# Minibinder design against phosphoenolpyruvate--glycerone phosphotransferase

The target is phosphoenolpyruvate--glycerone phosphotransferase from Chloroflexota.

Target sequence: MISLLIVSHCHEIAEGVKELAAQMAQGELRIGAVGGIVDEMGKPILGTDATQILAALEELWTPDGVLILVDLGSAVLSTEMALELLPEEKRAGCLISNAPLVEGAVVAAVEASFGRSLVEVNRAAEEACQFPKVPREEM

Starting binder sequence: MRRRRSRNFFSDFPKEFARLRRAYEENEDQVSDEAVSRILRRLKELLFRGPLSEEELEREIDELIEELQ

Co-folded model of the target and the binder:
């Protein structure tokens, strides 16, 4: 079974998305959440940290792979930095998704729960952008 | 003061999803990859469709379970 990693600039967003996705997996799916940093005073602030992402990837890693979901494109940079620090064989098993964060995480959890592969789960998660939230009529 | 009860799909869905997963596991050897793909596509539609009543969700899941059999 693949693992999921949720990366967000906001800690609470990452944990909230993890909670939504976990509802679909009933506790068998490994889901990590990483987000936020601390300033010099120890105050939580918005941001991403490649070291935190790396630690999460090492903890979540399985031979089946890890799908990584991100909130904004700037989180991709921190995630790519973390991937460069992984051993090559583990790095090859990690995939950063182009999926919308919330919808993609929920779809990924459902697909992973059915034993789908990393590539199949990512494809389904990326397709989530095709489901409109608000129906629109053509003119 | 009345609190609006959340018709949260994620509150109602776990029970119905567990029923579907169990039915899939019981029929796994008989279910084609094409059938799995159709069921998962339908589940995605249900996840992102507008509000569903608990009764509507149960009916949709019953239909998917019938497709496994």
């Amino acid at each position: 079974m693949i693992s999921l990693l949720i990366v967000s600039h906001c800690h609470e967003i990452a944990e909230g998305v993890k909670e939504l996705a976990a509802q679909m997996a009933q506790g068998e799916l490994r889901i990590g959440a990483v987000g936020g940093i601390v300033d010099e005073m120890g105050k939580p602030i918005l941001g991403t940290d490649a070291t935190q992402i790396l630690a999460a990837l090492e903890e979540l890693w399985t031979p089946d792979g890890v799908l990584i979901l991100v909130d904004l494109g700037s989180a991709v940079l921190s995630t790519e930095m973390a991937l460069e620090l992984l051993p090559e064989e583990k790095r090859a098993g990690c995939l950063i998704s182009n999926a919308p964060l919330v919808e993609g995480a929920v779809v990924a959890a459902v697909e992973a729960s059915f034993g789908r592969s990393l590539v199949e789960v990512n494809r389904a998660a990326e397709e989530a952008c095709q489901f409109p939230k608000v129906p629109r009529e053509e003119m | 003061m009345r609190r609006r009860r959340s018709r949260n799909f994620f509150s109602d869905f776990p029970k119905e999803f567990a029923r579907l997963r169990r039915a899939y596991e019981e029929n796994e050897d008989q279910v084609s990859d094409e059938a799995v793909s159709r069921i998962l596509r339908r589940l995605k539609e249900l996840l992102f469709r507008g509000p569903l009543s608990e009764e509507e969700l149960e009916r949709e899941i019953d239909e998917l379970i019938e497709e496994l059999q």

All structures and binding effects described here are computed predictions, not experimental measurements.

## Variant 1: N8H/F17M

N8H/F17M leaves predicted binding about where it is in the starting design. Binder position 8 lies in a loop and makes no lasting contact with the target as either residue. On helix 1, binder F17 rests against target M24, V110, S113 and F114, whereas methionine reaches only F114. The narrower contact carries no evident cost, which suggests that an aromatic ring is not essential here. The starting design remains the parent, the best design so far and the basis of the next variant.

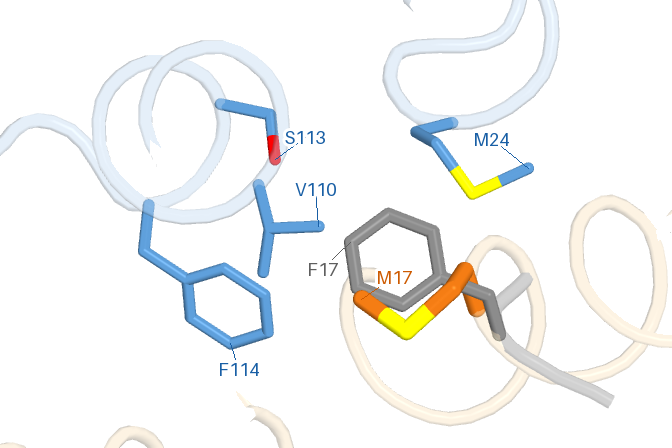
F17M beside target M24, V110, S113 and F114, with the old side chain in gray, the new one in orange and target residues in blue. Only one of the repeated predictions is pictured each time, with dashes for its possible hydrogen bonds; a bond that most other predictions lack is treated as absent in the text.

## Variant 2: S11N/F48L

S11N/F48L is predicted to improve binding. On helix 2, binder L48 meets the same target residues as the phenylalanine it replaces: E103, V107, A128 and F131. Its neighbor R49 now also lies against target F131. On helix 1, binder N11 grazes target Q23, where serine had no steady partner. The smaller leucine may let helix 2 settle more comfortably on this largely nonpolar patch, though neither mutation is tested alone. Both are carried forward.

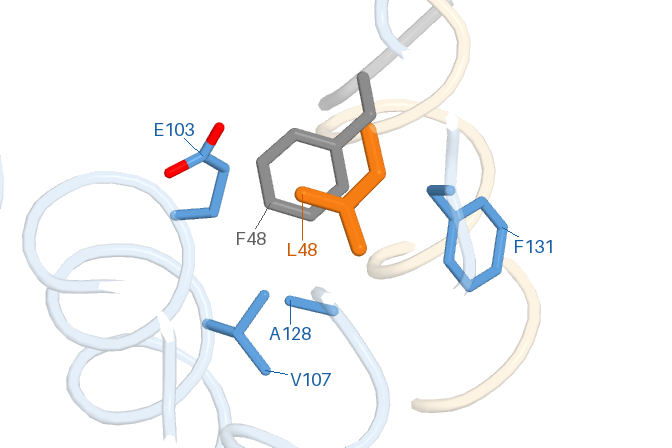
F48L with target E103, V107, A128 and F131.

## Variant 3: L40I/L48G

L40I/L48G ranks far worse than the parent. In the parent's helix 2, L40 sits against target E111, F114 and R116, while L48 covers the patch around target V107 and F131. The variant cannot be placed reliably on the target, so its contacts are unknown. Glycine removes a nonpolar side chain and tends to destabilize helices, and isoleucine branches closer to the backbone than leucine. Either could be responsible, and neither is kept.

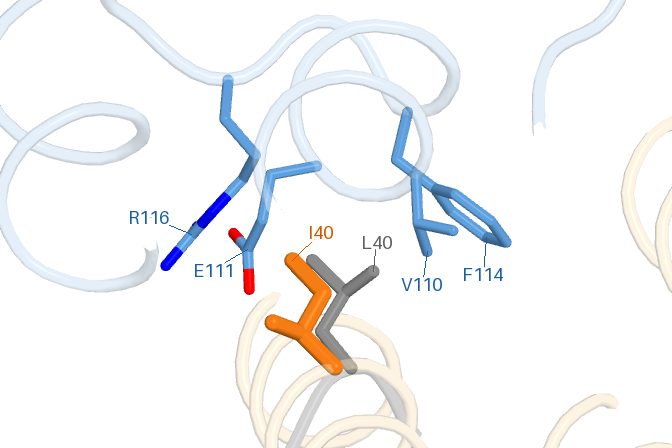
L40I, with the variant superimposed on the parent's pose, beside target V110, E111, F114 and R116.

## Variant 4: F17L

Predicted binding is stronger with F17L. In the parent, this helix 1 phenylalanine contacts target A25, V110 and F114. Leucine keeps V110 and F114 and exchanges A25 for M24. As the only mutation, it accounts for the gain. Since methionine brought no benefit in variant 1, the likely advantage is the fit of leucine's compact, branched shape among these hydrophobic residues, rather than simply the loss of the ring. F17L joins the parent.

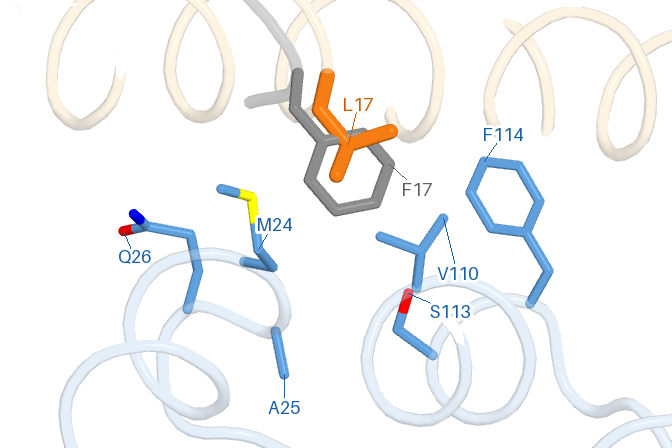
F17L among target M24, A25, Q26, V110, S113 and F114.

## Variant 5: F10M/L47F

F10M/L47F is predicted to weaken binding. Binder F10, on helix 1, covers target L20, Q23 and M24, and methionine gives up Q23. Binder L47, on helix 2, touches target M24, V106 and V107, and phenylalanine gives up V107 despite its larger size. Both replacements are hydrophobic, so a poorer match of shape at one or both sites is a plausible cause. The parent is retained.

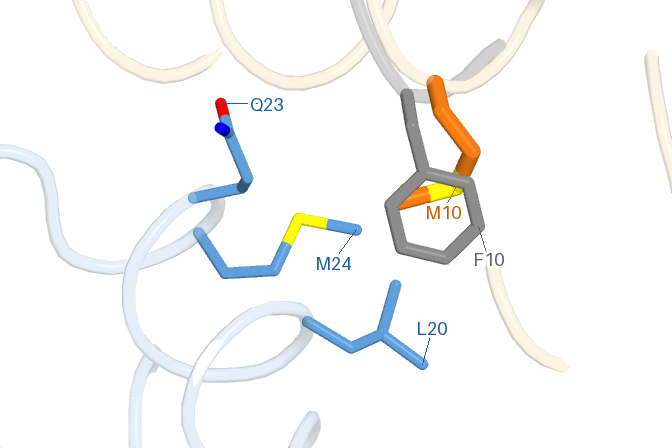
F10M with target L20, Q23 and M24.

## Variant 6: F10M/L40R

By the model, F10M/L40R is much less likely to bind. This time binder M10 keeps all of phenylalanine's partners and adds a backbone hydrogen bond to target Q23. Binder R40 forms a salt bridge with target E111, but loses leucine's contact with F114 and brings a positive charge close to target R116. The hydrogen bond from binder S37 to R116 also disappears. Repulsion and lost packing may outweigh the new salt bridge, although F10M could contribute. Both mutations are dropped.

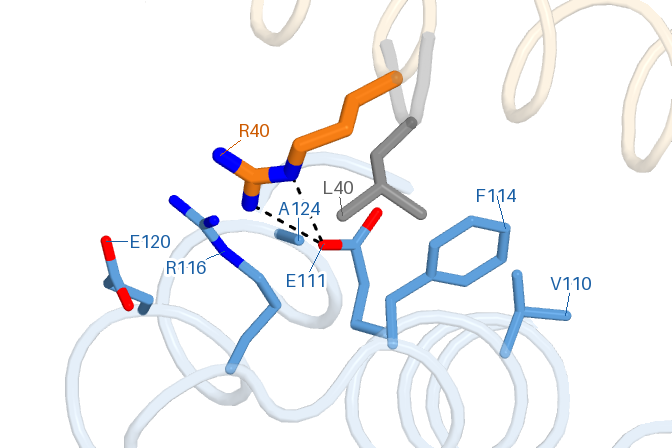
L40R near target V110, E111, F114, R116, E120 and A124.

## Variant 7: P14A/S37D

P14A/S37D is predicted to strengthen binding greatly. Binder P14, within helix 1, lies against target Q23 and M24. Alanine keeps Q23 and makes a backbone hydrogen bond to target Q26. On helix 2, binder D37 replaces serine's hydrogen bond to target R116 with a salt bridge.

The gain comes even though binder R21 loses contact with target F114, and binder L47 with target V107. Removing proline probably favors a regular helix, and aspartate complements the arginine's charge, but their shares cannot be separated. This variant becomes the parent.

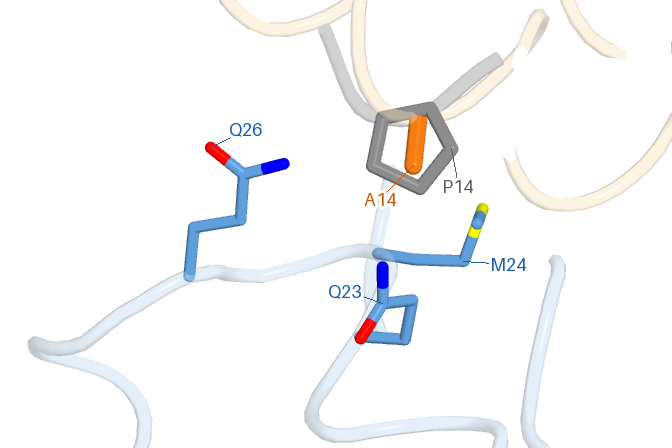
P14A beside target Q23, M24 and Q26.

## Variant 8: L40Y

With L40Y, predicted binding is far weaker. The parent's leucine fits against target E111, F114 and R116, while the tyrosine variant has no dependable bound arrangement. This single mutation shows how sensitive binder position 40 is. Together with the isoleucine and arginine variants, it suggests a site that suits leucine's particular size, shape and nonpolar character. L40 stays.

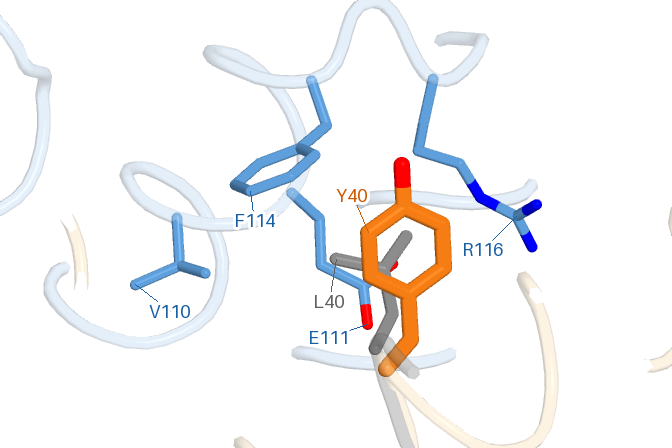
L40Y with target V110, E111, F114 and R116.

## Variant 9: F13W/A18E

F13W/A18E is predicted to impair binding severely. Little changes at these two helix 1 positions: binder residue 13 still rests on target M24, and residue 18 still only brushes target Q26. Between them, however, binder L17 loses target F114. The bulkier tryptophan or the new charge might shift the helix, but the contacts do not fully explain so large a drop. The parent is unchanged.

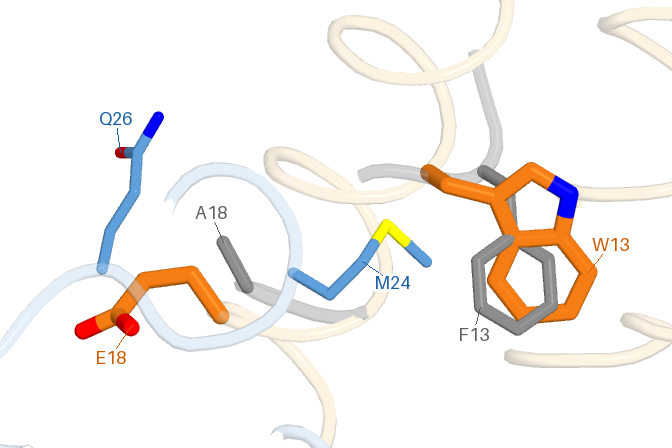
F13W/A18E beside target M24 and Q26.

## Variant 10: L20K

The binder mutation L20K ranks much worse. In the parent, this helix 1 leucine lies against target F114, which lysine hardly reaches. Binder R21 also rearranges, gaining packing against target S113 and F114 but losing its hydrogen bond to S113. A flexible, charged side chain appears to be a poor substitute for leucine beside the aromatic ring, and the mutation is not kept.

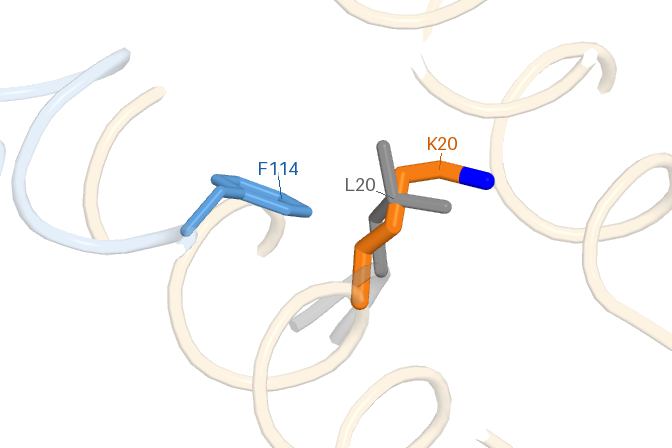
Binder L20K next to target F114.

## Variant 11: K44L/L48Y

Predicted binding is much weaker for K44L/L48Y. Binder K44, on helix 2, both touches target V107 and forms a salt bridge with target E127; leucine preserves only the V107 contact. Binder Y48 has the same partners as L48, yet binder L47 loses target V106 and binder R49 loses target F131. New packing by binder R21 on target S113 and F114 does not compensate. The missing charge pair, crowding by tyrosine, or both may be to blame. Neither mutation is carried forward.

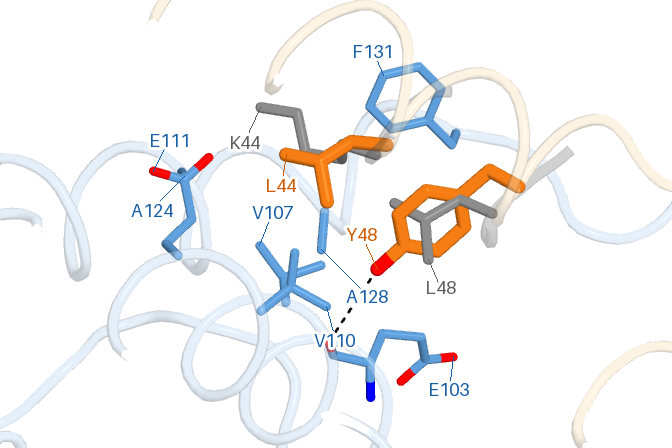
K44L/L48Y with target E103, V107, V110, E111, A124, A128 and F131.

## Variant 12: L43I/R49W

L43I/R49W is less likely to bind, by the model. On helix 2, binder L43 contacts target F114, whereas isoleucine only skims target V110. Binder W49 stays on target F131, as arginine did, and adds a hydrogen bond to the backbone of target P132. Binder R21 and K44 also gain contacts, with target F114 and F131 respectively. Leucine's packing on F114 may be worth more than these additions, though the mutations are not tested separately. The parent stands.

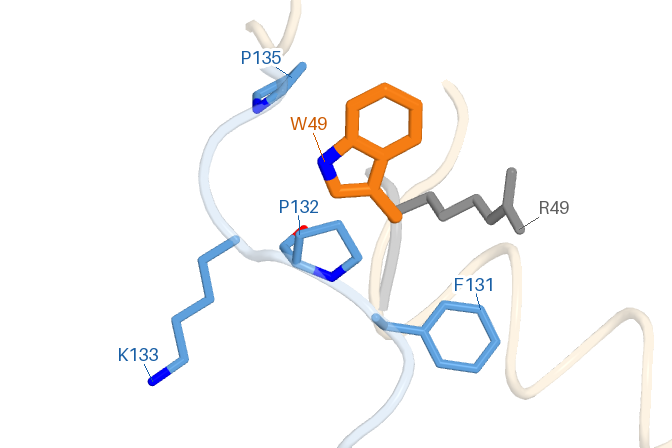
R49W near target F131, P132, K133 and P135.

## Variant 13: L17Y/L48F

L17Y/L48F is predicted to weaken binding sharply. Binder Y17 retains leucine's contacts with target M24, V110 and F114 and hydrogen bonds to the M24 backbone. Binder R21 loses its own hydrogen bonds to that backbone and to target S113, and now leans on target Q26. On helix 2, F48 lacks leucine's contact with target A128, and binder E45 leaves target F131.

Tyrosine may be displacing R21 from its partners. The result also agrees with variants 2 and 4, in which leucine replaces a ring at these positions. Both leucines are retained.

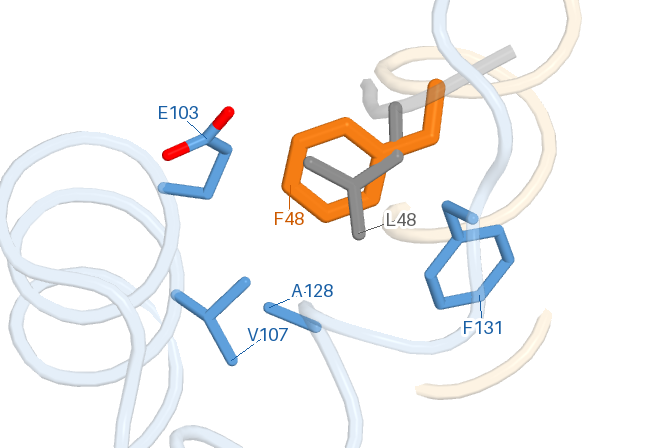
L48F against target E103, V107, A128 and F131.

## Variant 14: Y24G/L48M

Y24G/L48M ranks far worse than the parent. Binder Y24, on helix 1, normally contacts target F114, and binder L48 fills the patch of target E103, V107, A128 and F131. The model finds no convincing placement for the variant, leaving no new contacts to compare. Glycine removes a ring beside F114 and may loosen the helix, but an effect of methionine cannot be excluded. Both mutations are discarded.

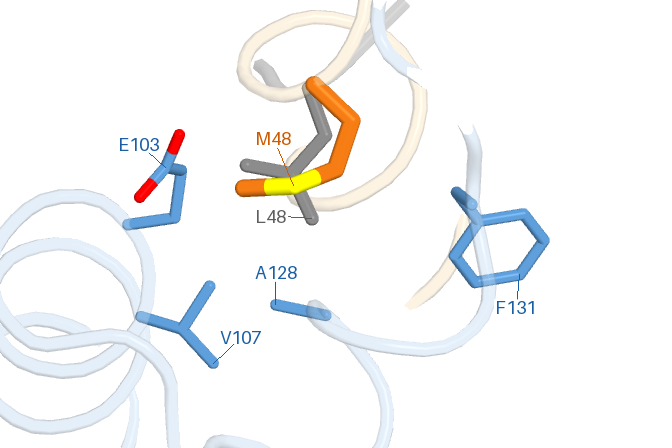
L48M with target E103, V107, A128 and F131.

## Variant 15: L20R

L20R makes the binder much less likely to bind, by the model. The parent's leucine contacts target F114, and with arginine the binder's position on the target becomes uncertain. Lysine and arginine have now each proved costly as single mutations here. This points to a need for a nonpolar side chain, whether to cover F114 or to support the binder's own fold. The parent keeps its leucine.

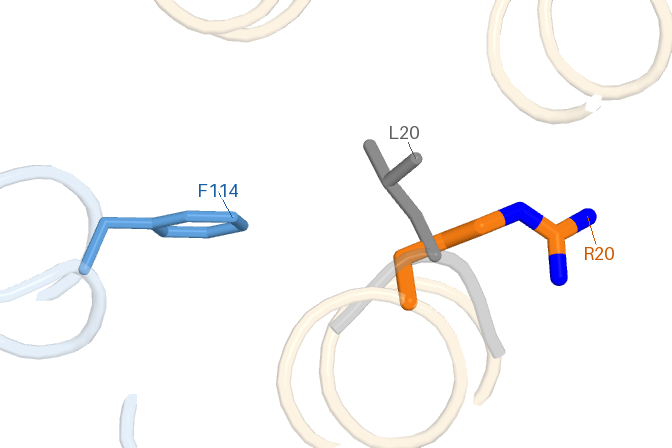
Binder L20R beside target F114.

## Variant 16: E25K/V36L

E25K/V36L is predicted to strengthen binding. Binder E25, on helix 1, has no steady partner, while lysine reverses the charge and forms a salt bridge with target E28. On helix 2, binder V36 only just reaches target R116, whereas the longer leucine packs against both R116 and F114. Binder N11 also gains a hydrogen bond to target Q23, and binder R21 gains packing on target E28 and S113. Both the charge pair and the fuller cover of F114 plausibly help, and the two mutations enter the parent together.

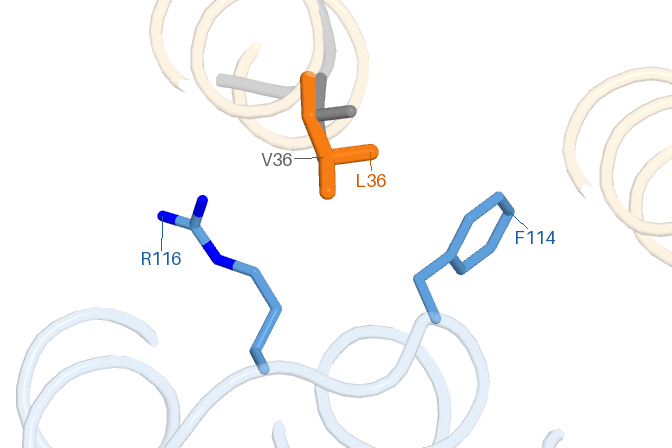
V36L with target F114 and R116.

## Variant 17: Y24I

Predicted binding is weaker with Y24I. Isoleucine still contacts target F114, as tyrosine does, but its helix 1 neighbors shift. Binder L20 loses F114, and binder R21 trades packing on target E28 and S113 for Q26. The tyrosine ring may help hold this part of the interface in place, a reading consistent with the glycine in variant 14. Y24 is retained.

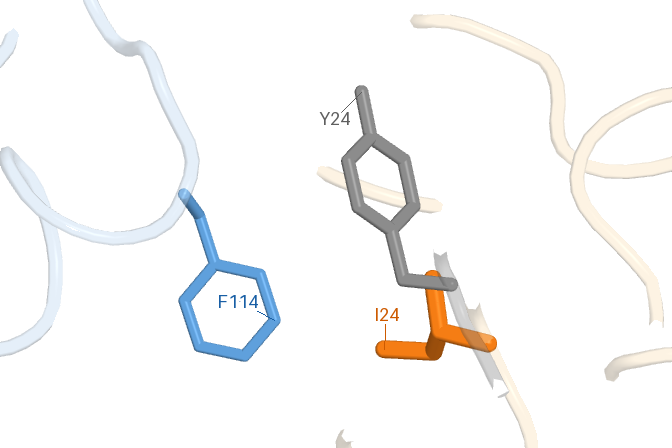
Y24I next to target F114.

## Variant 18: N11K/A14G

N11K/A14G is predicted to impair binding. On helix 1, K11 merely grazes target Q23, to which asparagine makes a hydrogen bond. Binder G14 lacks alanine's packing on Q23 and its backbone hydrogen bond to target Q26, leaving faint contacts with these residues and target M24. Binder L47 gains M24, while binder R21 loses target E28. Lost hydrogen bonds and a more flexible helix are both reasonable explanations. Neither mutation is adopted.

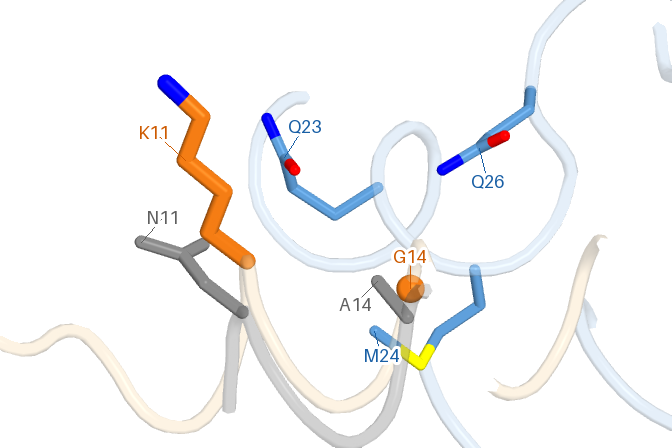
N11K/A14G beside target Q23, M24 and Q26.

## Final design

The best design overall is variant 16, which carries S11N/P14A/F17L/E25K/V36L/S37D/F48L. It ranks far better than the starting design, and its interface is predicted with confidence.

Final binder sequence: MRRRRSRNFFNDFAKELARLRRAYKENEDQVSDEALDRILRRLKELLLRGPLSEEELEREIDELIEELQ

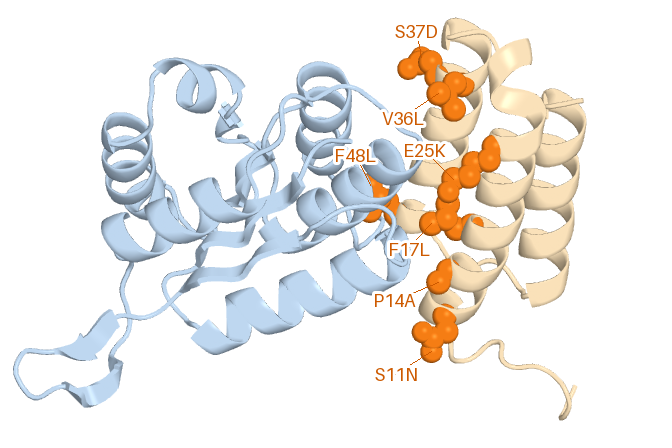
The whole final complex, with the target in pale blue, the binder in pale orange and side chains that differ from the start as orange spheres.

## What this target wants from a binder

The predictions favor two helices that surround target F114 with hydrophobic side chains: leucines at binder positions 17, 20, 36, 40 and 43, and tyrosine at 24. Single mutations support the choices at 17, 20, 24 and 40, while evidence for the rest comes from paired changes. On either side of this core, binder F10 and F13 cover target M24, and binder L47 and L48 meet the patch around target V106, V107 and F131. At binder position 14, the best designs have a small, helix-friendly alanine.

Around the nonpolar center, the model favors complementary charges: binder D37 with target R116, binder K25 with target E28, and binder R41 and K44 with target E127. Hydrogen bonds link binder N11 to target Q23, and binder R21 to target Q26, S113 and the M24 backbone. R21 and R41 are never mutated, so their value is inferred from contacts alone.

The predictions argue against positive charge at binder position 20, and probably at 40, beside target R116. Tyrosine at binder position 40 is also disfavored, as are the variants that put rings in place of binder L17, L47 or L48, enlarge F13, or introduce glycine into either helix. An added hydrogen bond or salt bridge is not enough to improve predicted binding in variants 6, 12 and 13, all of which give up existing hydrophobic packing.